An exposed strand edge beside a helix poses a mixed chemical problem: backbone groups, hydrophobic side chains and charges lie close together, and a binder must compensate for the water it displaces. The site on this target, an HTH asnC-type domain-containing protein from Pseudomonadota, was of that kind. All structures were predicted, and all outcomes were computed from their interfaces rather than measured.

Target sequence: MTDSILDKADCRILSLLQRDCLLPAETIAEKIGLSASSVLRRVKKLRGDGVIRGQVAVVDTNKLGVHLTFVTVLEIVKEQKEQLAKLQYWLTHEISVQQAFYTTGSADLYLIVVAANVESYNDVTQRLVAANPIIRRVTTNVTLQTFKKGIFVPTNHDYDSLPR

Starting binder: RSRALARIKSLTKSEDGKSAQLAFTFAGDDDDPDFDVTPHGPQEIERHDDGSTTYRFDWTFKNKKTGRELPFSFVQTVR

Here is the predicted structure of the unmutated complex.
Amino acid sequence: MTDSILDKADCRILSLLQRDCLLPAETIAEKIGLSASSVLRRVKKLRGDGVIRGQVAVVDTNKLGVHLTFVTVLEIVKEQKEQLAKLQYWLTHEISVQQAFYTTGSADLYLIVVAANVESYNDVTQRLVAANPIIRRVTTNVTLQTFKKGIFVPTNHDYDSLPR
Amino acid sequence: RSRALARIKSLTKSEDGKSAQLAFTFAGDDDDPDFDVTPHGPQEIERHDDGSTTYRFDWTFKNKKTGRELPFSFVQTVR
């Protein structure tokens, strides 16, 4: 367990900011029972400590013409540490790969790949396989419907608010 | 051109939106100049309560020049 310096107010601030990062400090302060100056000081510290790593716009993929999402599963040849690092570098820099996870289980990696069309997806898989000989098998799952897609990280406040 | 493995040619959604059909192509069909392509047939993965079935379609692509084999798979839910 890593040490946590976060108190209850910090957790509430993080919960609110993860839902709307443009909330004014005064609005946050009213909701959690602190002064606006205290909220501002806490947010500055959360950024300085790297708890808040940044802020981004969340966009609607369909309105940008990015209509397809794939769950792409990789099996790789194990015990090739240098090649695994090269694969990680490639995945980190490929903009169509939205997420990539090295996991336990029978498969080795799970990717979330977004694409405007099948041609773009095919291009991603071809480039992936060509650049990464460590890959032993590729399995492609087409997303039928996206039920939920988000980056929210629950805090202790959020867990304490769950019903029984 | 592309020495690609199996390629998705088209994706068609079912009328109820609960499944998608994938049409596949291979570079050069059965006469691909770079690969010997071996299908292994569909395998049923799961039958769902709504009457749809999820299948896994498998191929082995053997590079004619190097002999390297790469399994390639697609998973597809069909009503």
């Amino acid at each position: 367990m890593t040490d946590s310096i976060l108190d209850k107010a910090d957790c509430r601030i993080l919960s609110l900011l993860q839902r709307d990062c443009l909330l004014p400090a005064e609005t946050i302060a009213e909701k959690i029972g602190l002064s606006a100056s205290s909220v501002l000081r806490r947010v500055k510290k959360l950024r300085g400590d790297g708890v808040i790593r940044g802020q981004v716009a969340v966009v609607d993929t369909n309105k940008l013409g990015v209509h397809l999402t794939f769950v792409t599963v990789l099996e790789i040849v194990k015990e090739q540490k240098e090649q695994l690092a090269k694969l990680q570098y490639w995945l980190t820099h490929e903009i169509s790969v939205q997420q990539a996870f090295y996991t336990t289980g029978s498969a080795d990696l799970y990717l979330i790949v977004v694409a405007a069309n099948v041609e773009s997806y095919n291009d991603v898989t071809q480039r992936l396989v060509a650049a990464n000989p460590i890959i032993r098998r590729v399995t492609t799952n087409v997303t039928l419907q996206t039920f939920k897609k988000g980056i929210f990280v629950p805090t202790n406040h959020d867990y304490d608010s769950l019903p029984r | 051109r592309s020495r690609a493995l199996a390629r998705i040619k088209s994706l068609t959604k079912s009328e109820d939106g609960k499944s998608a059909q994938l049409a596949f192509t291979f570079a050069g069909d059965d006469d691909d100049p770079d690969f010997d392509v071996t299908p292994h047939g569909p395998q049923e993965i799961e039958r769902h309560d709504d009457g749809s079935t999820t299948y896994r379609f498998d191929w082995t692509f053997k590079n004619k020049k190097t002999g390297r084999e790469l399994p390639f798979s697609f998973v597809q839910t069909v009503r």

## Design 1

The binder received K18→R, L70→V and P71→L. K18 had grazed target L144, L70 had rested on target V129 and R136, and P71 had contacted target R137 and V138. The modelled interface improved greatly, and all three changes were kept. L71 added a backbone hydrogen bond to target R136, plausibly helping because leucine has the amide hydrogen that proline lacks.

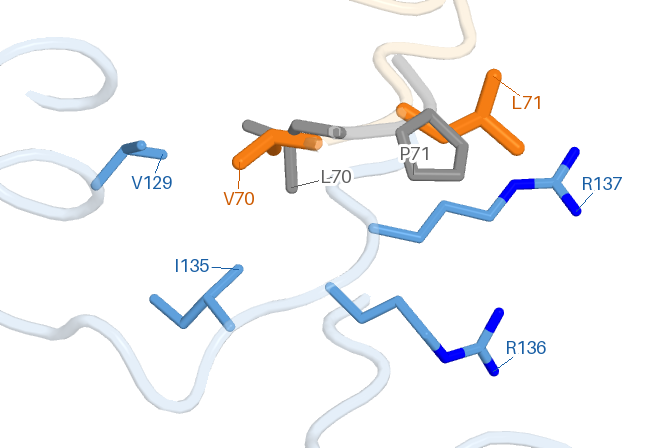
P71→L and L70→V, with old side chains gray, new ones orange, and target V129, I135, R136 and R137 blue. Throughout, dashed lines are the polar contacts of just the one model drawn; some don't hold up in repeat predictions, and the text doesn't count them.

## Design 2

I8→Y, K13→I and F72→V came next. I8 had nestled against target V118 and Y121, K13 had hydrogen-bonded to target T143, and F72 had covered target V129 and V138. Predicted affinity fell far below the best design so far. No reliable pose emerged, so contacts could not explain why.

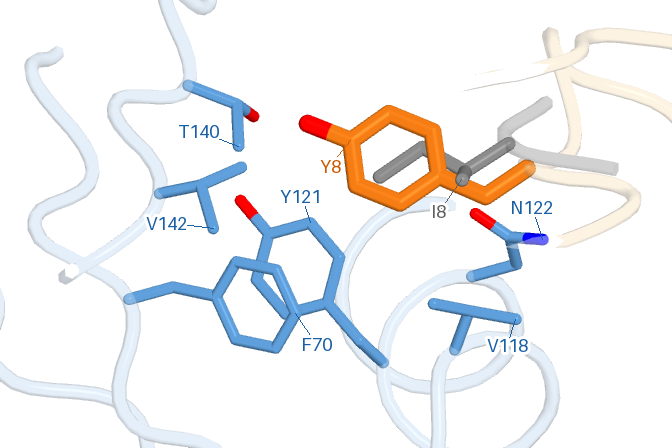
I8→Y among target F70, V118, Y121 and N122.

## Design 3

I8→N, D16→N and L71→W altered residues touching target V118, Q145 and R137, respectively. The modelled interface deteriorated sharply. W71 kept its backbone bonds, but N8 only brushed target N122 and the binder shifted. Polar asparagine may have been a poor substitute against a hydrophobic patch.

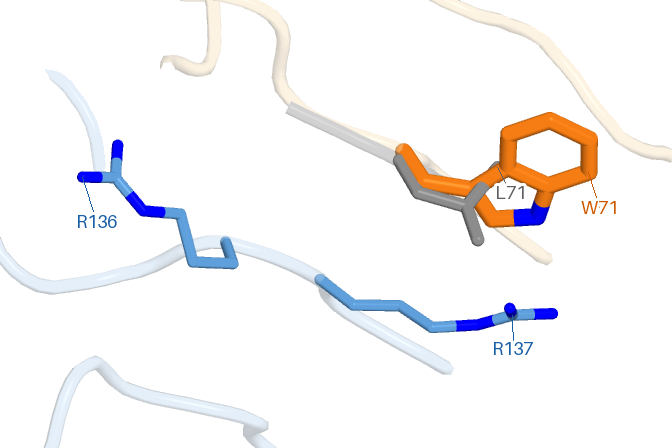
L71→W beside target R136 and R137.

## Design 4

This design combined L22→Y, R56→N, D58→N and F74→T. L22 had contacted target V142 and F74 target T140, while R56 and D58 had sat by target R137. The set was expected to reduce affinity greatly. D58's salt bridge became a hydrogen bond, and binder V75 lost its backbone bond to target T140, suggesting weaker charge and strand pairing.

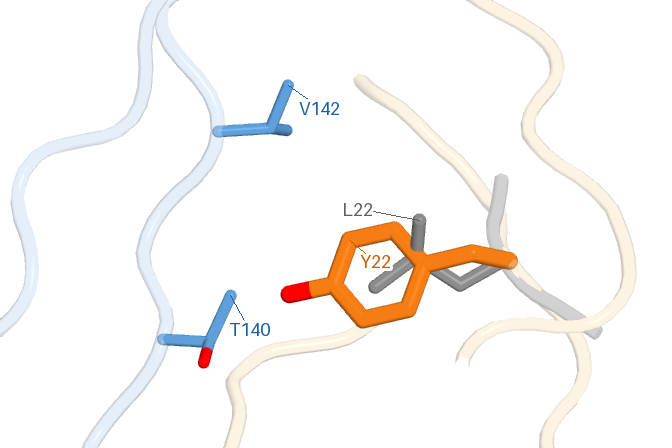
L22→Y near target T140 and V142.

## Design 5

S2→E, I8→A, H48→D and F72→V were tried together. S2 had skimmed target Q126, I8 and F72 had covered hydrophobic patches, and H48 had no steady partner. A large deterioration of the modelled interface followed. A8 retained the backbone bond to target N122 but seemed too short to reach target V118 and Y121; V72 scarcely met target V138.

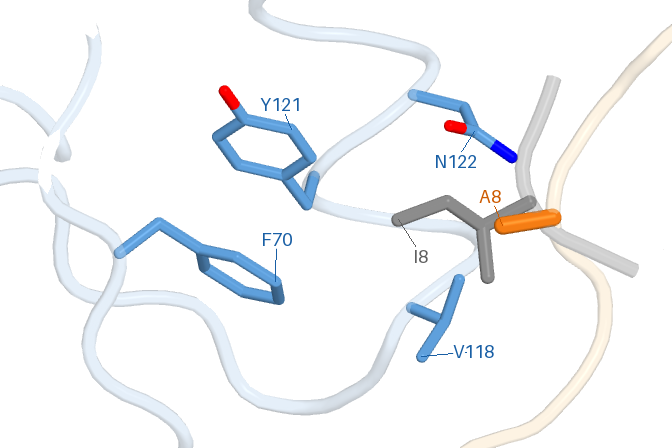
I8→A with target F70, V118, Y121 and N122.

## Design 6

R3→S, I8→Q, S73→Q and F74→T replaced residues touching target Q126, V118, T139 and T140, respectively. Expected affinity dropped steeply. Q73 preserved the strand pairing, but Q8 no longer reached target Y121 and binder R7 left target N122, so a looser fit against the helix may have contributed.

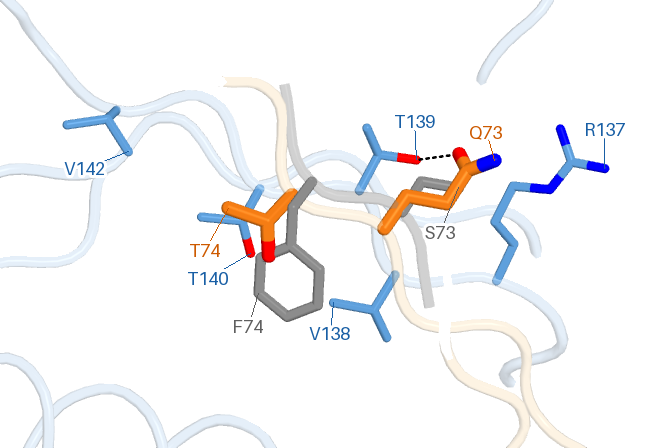
S73→Q and F74→T along target R137, V138, T139 and T140.

## Design 7

The changes were R1→E, R7→F, I8→L and L22→M. R1 had no lasting contact, while R7, I8 and L22 had leaned on target N122, Y121 and V142, respectively. The modelled interface deteriorated severely. The binder shifted, and its F7, L8 and L11 lost their packing. Shape may have mattered at position 8 as well as hydrophobicity, though that change was not isolated.

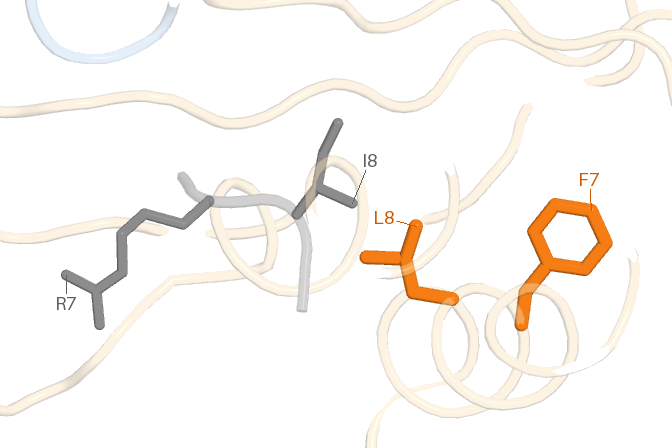
I8→L and R7→F, with the old binder laid onto the new pose and no target residue near enough to draw.

## Design 8

R1→I accompanied V70→K, F72→D and V75→L. R1 had been free, V70 and F72 had shared target V129, and V75 had contacted target T140 and N141. These changes were expected to reduce affinity substantially. L75 kept its contacts, but binder R68 lost hydrogen bonds to target V129 and N132. New charges beside a hydrophobic patch possibly unsettled this region.

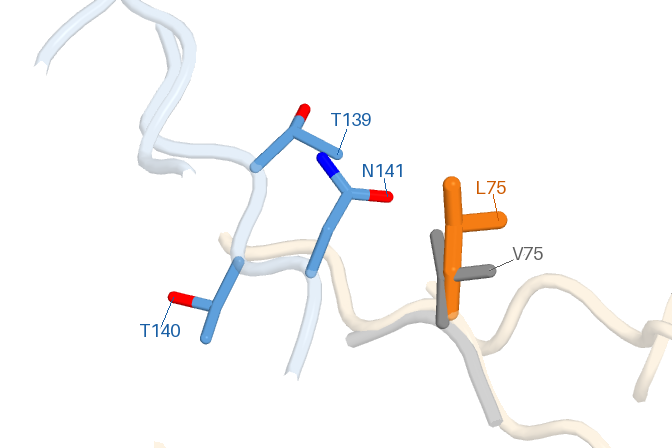
V75→L beside target T139, T140 and N141.

## Design 9

Here the binder carried R1→N, R7→S, R68→G and V75→T. R1 had no partner, R7 and V75 had touched target N122 and N141, and R68 had hydrogen-bonded to the backbone of target V129, N132 and I135. The modelled interface deteriorated. S7 and T75 stayed engaged, so the likeliest cost was glycine's inability to replace arginine's bonds at the helix end.

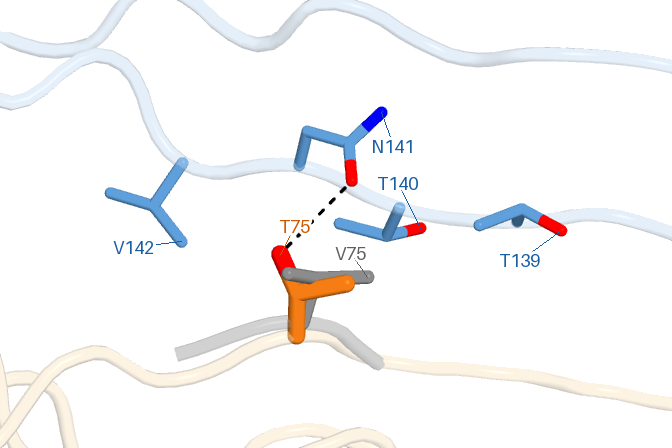
V75→T with target T139, T140, N141 and V142.

## Design 10

R1→V, R7→E, K13→A and F72→W replaced an unengaged residue and contacts with target N122, T143 and V138, respectively. Predicted affinity declined. W72 spread onto target T125 and Q126, and E7 hydrogen-bonded to the latter. Those gains perhaps failed to offset losing K13's hydrogen bond and binder L5's contact with target Q126.

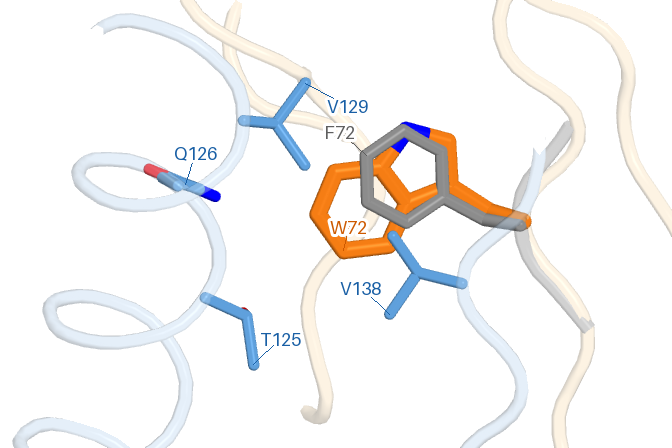
F72→W against target T125, Q126, V129 and V138.

## Design 11

S2→D, L5→M, V70→I and L71→K followed. S2 and L5 had lain by target Q126, V70 on target V129, and L71 against target R137. The combination was expected to reduce affinity. Strand pairing slipped, with K71 now bonding to target V138 and T140. Its positive charge near target R137, and bonds lost by binder R68, may both have hurt.

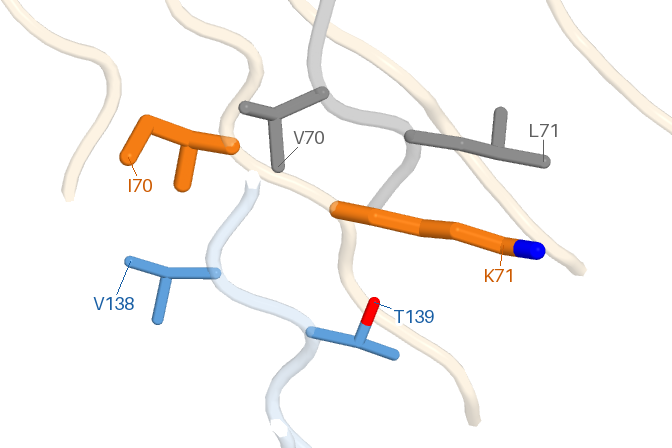
L71→K and V70→I near target V138 and T139, with the old binder laid onto the new pose.

## Design 12

R18→V, L71→A and F74→R changed a glancing contact with target L144 and packing against target R137 and T140. The modelled interface deteriorated greatly. The binder could not be placed with confidence, leaving the cause unresolved.

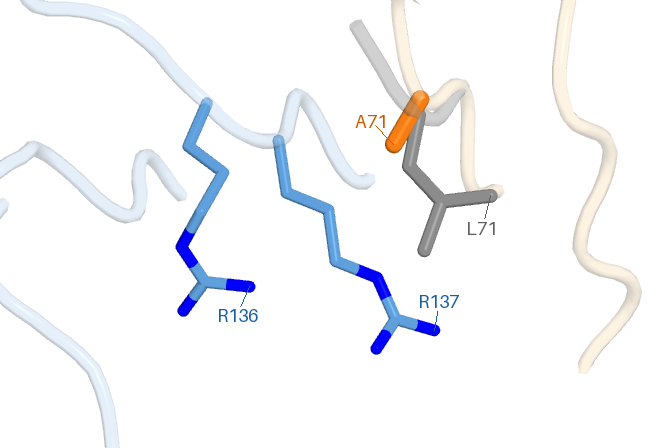
L71→A beside target R136 and R137, with the variant laid onto the earlier design's pose.

## Design 13

L11→A was joined by E69→R and F72→A. L11 had bridged target L68, V118 and V142, E69 had grazed target R136, and F72 had covered target V129 and V138. A large loss of affinity was predicted. All three new residues made only faint contact. Removing leucine's bridge between the target's helix and strands was one plausible cause.

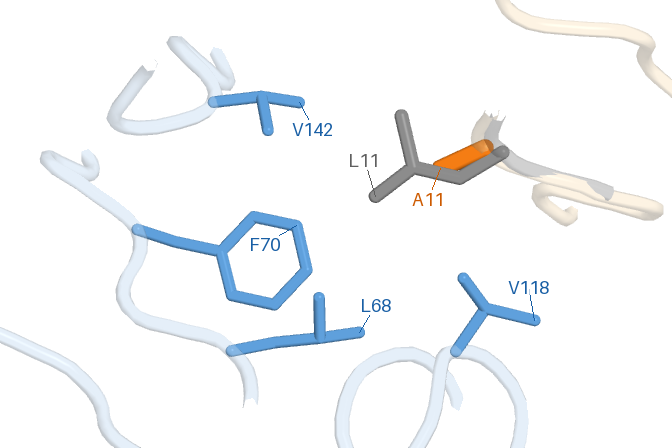
L11→A among target L68, F70, V118 and V142.

## Design 14

This design introduced K9→R, K13→R, R18→M and S19→R. K9 had brushed target V118, K13 had bonded to target T143, and R18 and S19 had skimmed target L144. The modelled interface deteriorated markedly. R13 added a hydrogen bond to target L144, but binder L11 left target V118 and binder G17 lost its bond to target Q145. The contacts only partly explained so large a decline.

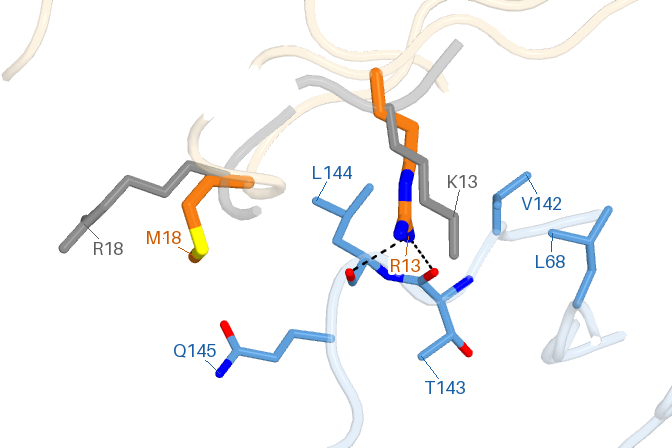
K13→R and R18→M near target T143, L144 and Q145.

## Design 15

K9→Y, S19→F, L71→W and S73→F all added aromatic rings. K9 and S19 had lightly touched target V118 and L144, while L71 and S73 had paired with the target strand. Expected affinity fell sharply. Crowding was conceivable, but there was no trustworthy pose to show it.

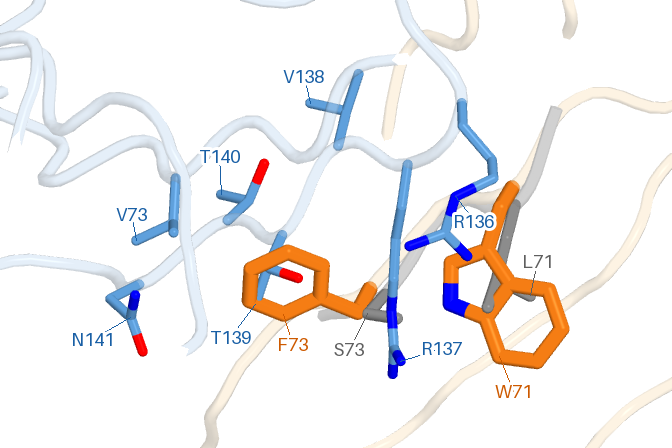
S73→F and L71→W along target R136 to N141, with the variant laid onto the earlier design's pose.

## Design 16

R3→F, S19→T, R56→E and F72→Q were made together. R3 and S19 had grazed target Q126 and L144, R56 had faced the like charge of target R137, and F72 had rested on target V129 and V138. The set was expected to enhance affinity over the best design so far, and was kept. E56 formed a salt bridge with target R137, probably turning repulsion into attraction. Q72 hardly reached target V138, but F3 settled on target V129, perhaps compensating, and its backbone bonded to target Q126. No single change could be credited.

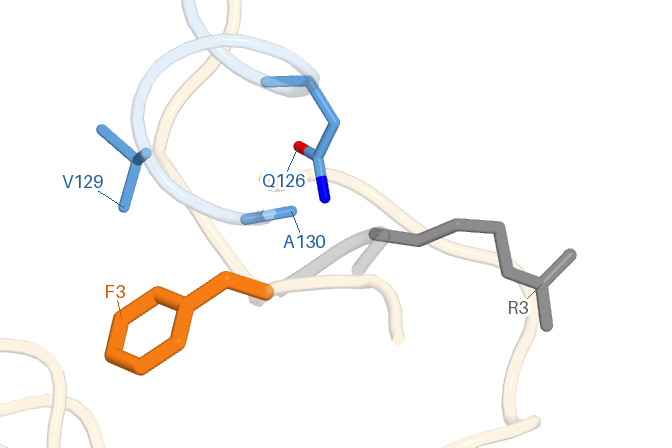
R3→F near target Q126, V129 and A130, with the old binder laid onto the new pose.

## What the predictions favored

Design 16 was the best overall, with a confidently modelled interface much improved over the start. It carried R3→F, K18→R, S19→T, R56→E, L70→V, P71→L and F72→Q.

Final binder: RSFALARIKSLTKSEDGRTAQLAFTFAGDDDDPDFDVTPHGPQEIERHDDGSTTYEFDWTFKNKKTGREVLQSFVQTVR

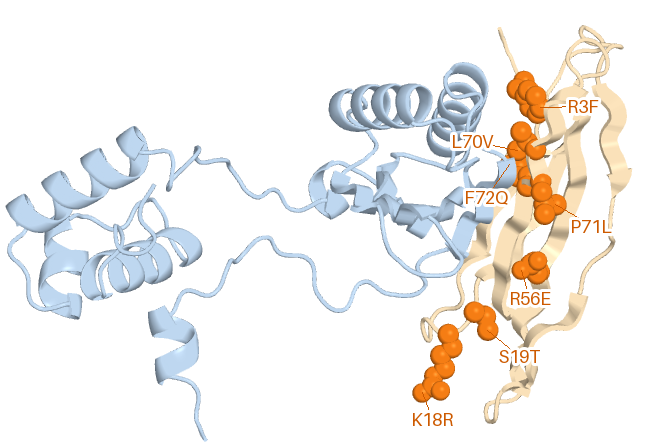
The final complex, with the target pale blue, the binder pale orange and side chains that differ from the start as orange spheres.

The predictions favored a binder strand whose L71, S73 and V75 backbones paired with target R136, V138 and T140, with F74 packed alongside. Branched hydrophobic side chains at binder positions 8 and 11 covered target F70 and V118, while nonpolar F3 and V70 met target V129. Acidic residues at binder positions 56 and 58 suited target R137, and the long hydrogen-bond donors R68 and K13 reached the target's backbone at either end of the site.

Because changes always came in groups, the warnings were inferences. Every design that replaced binder I8, L71 or F74 fared worse, as did those that trimmed L11 or R68, whereas the ring at position 72 was dispensable in one combination. Overall, the predictions favored preserving the hydrophobic fit and strand register while avoiding proline at binder position 71 and positive charge beside target R137.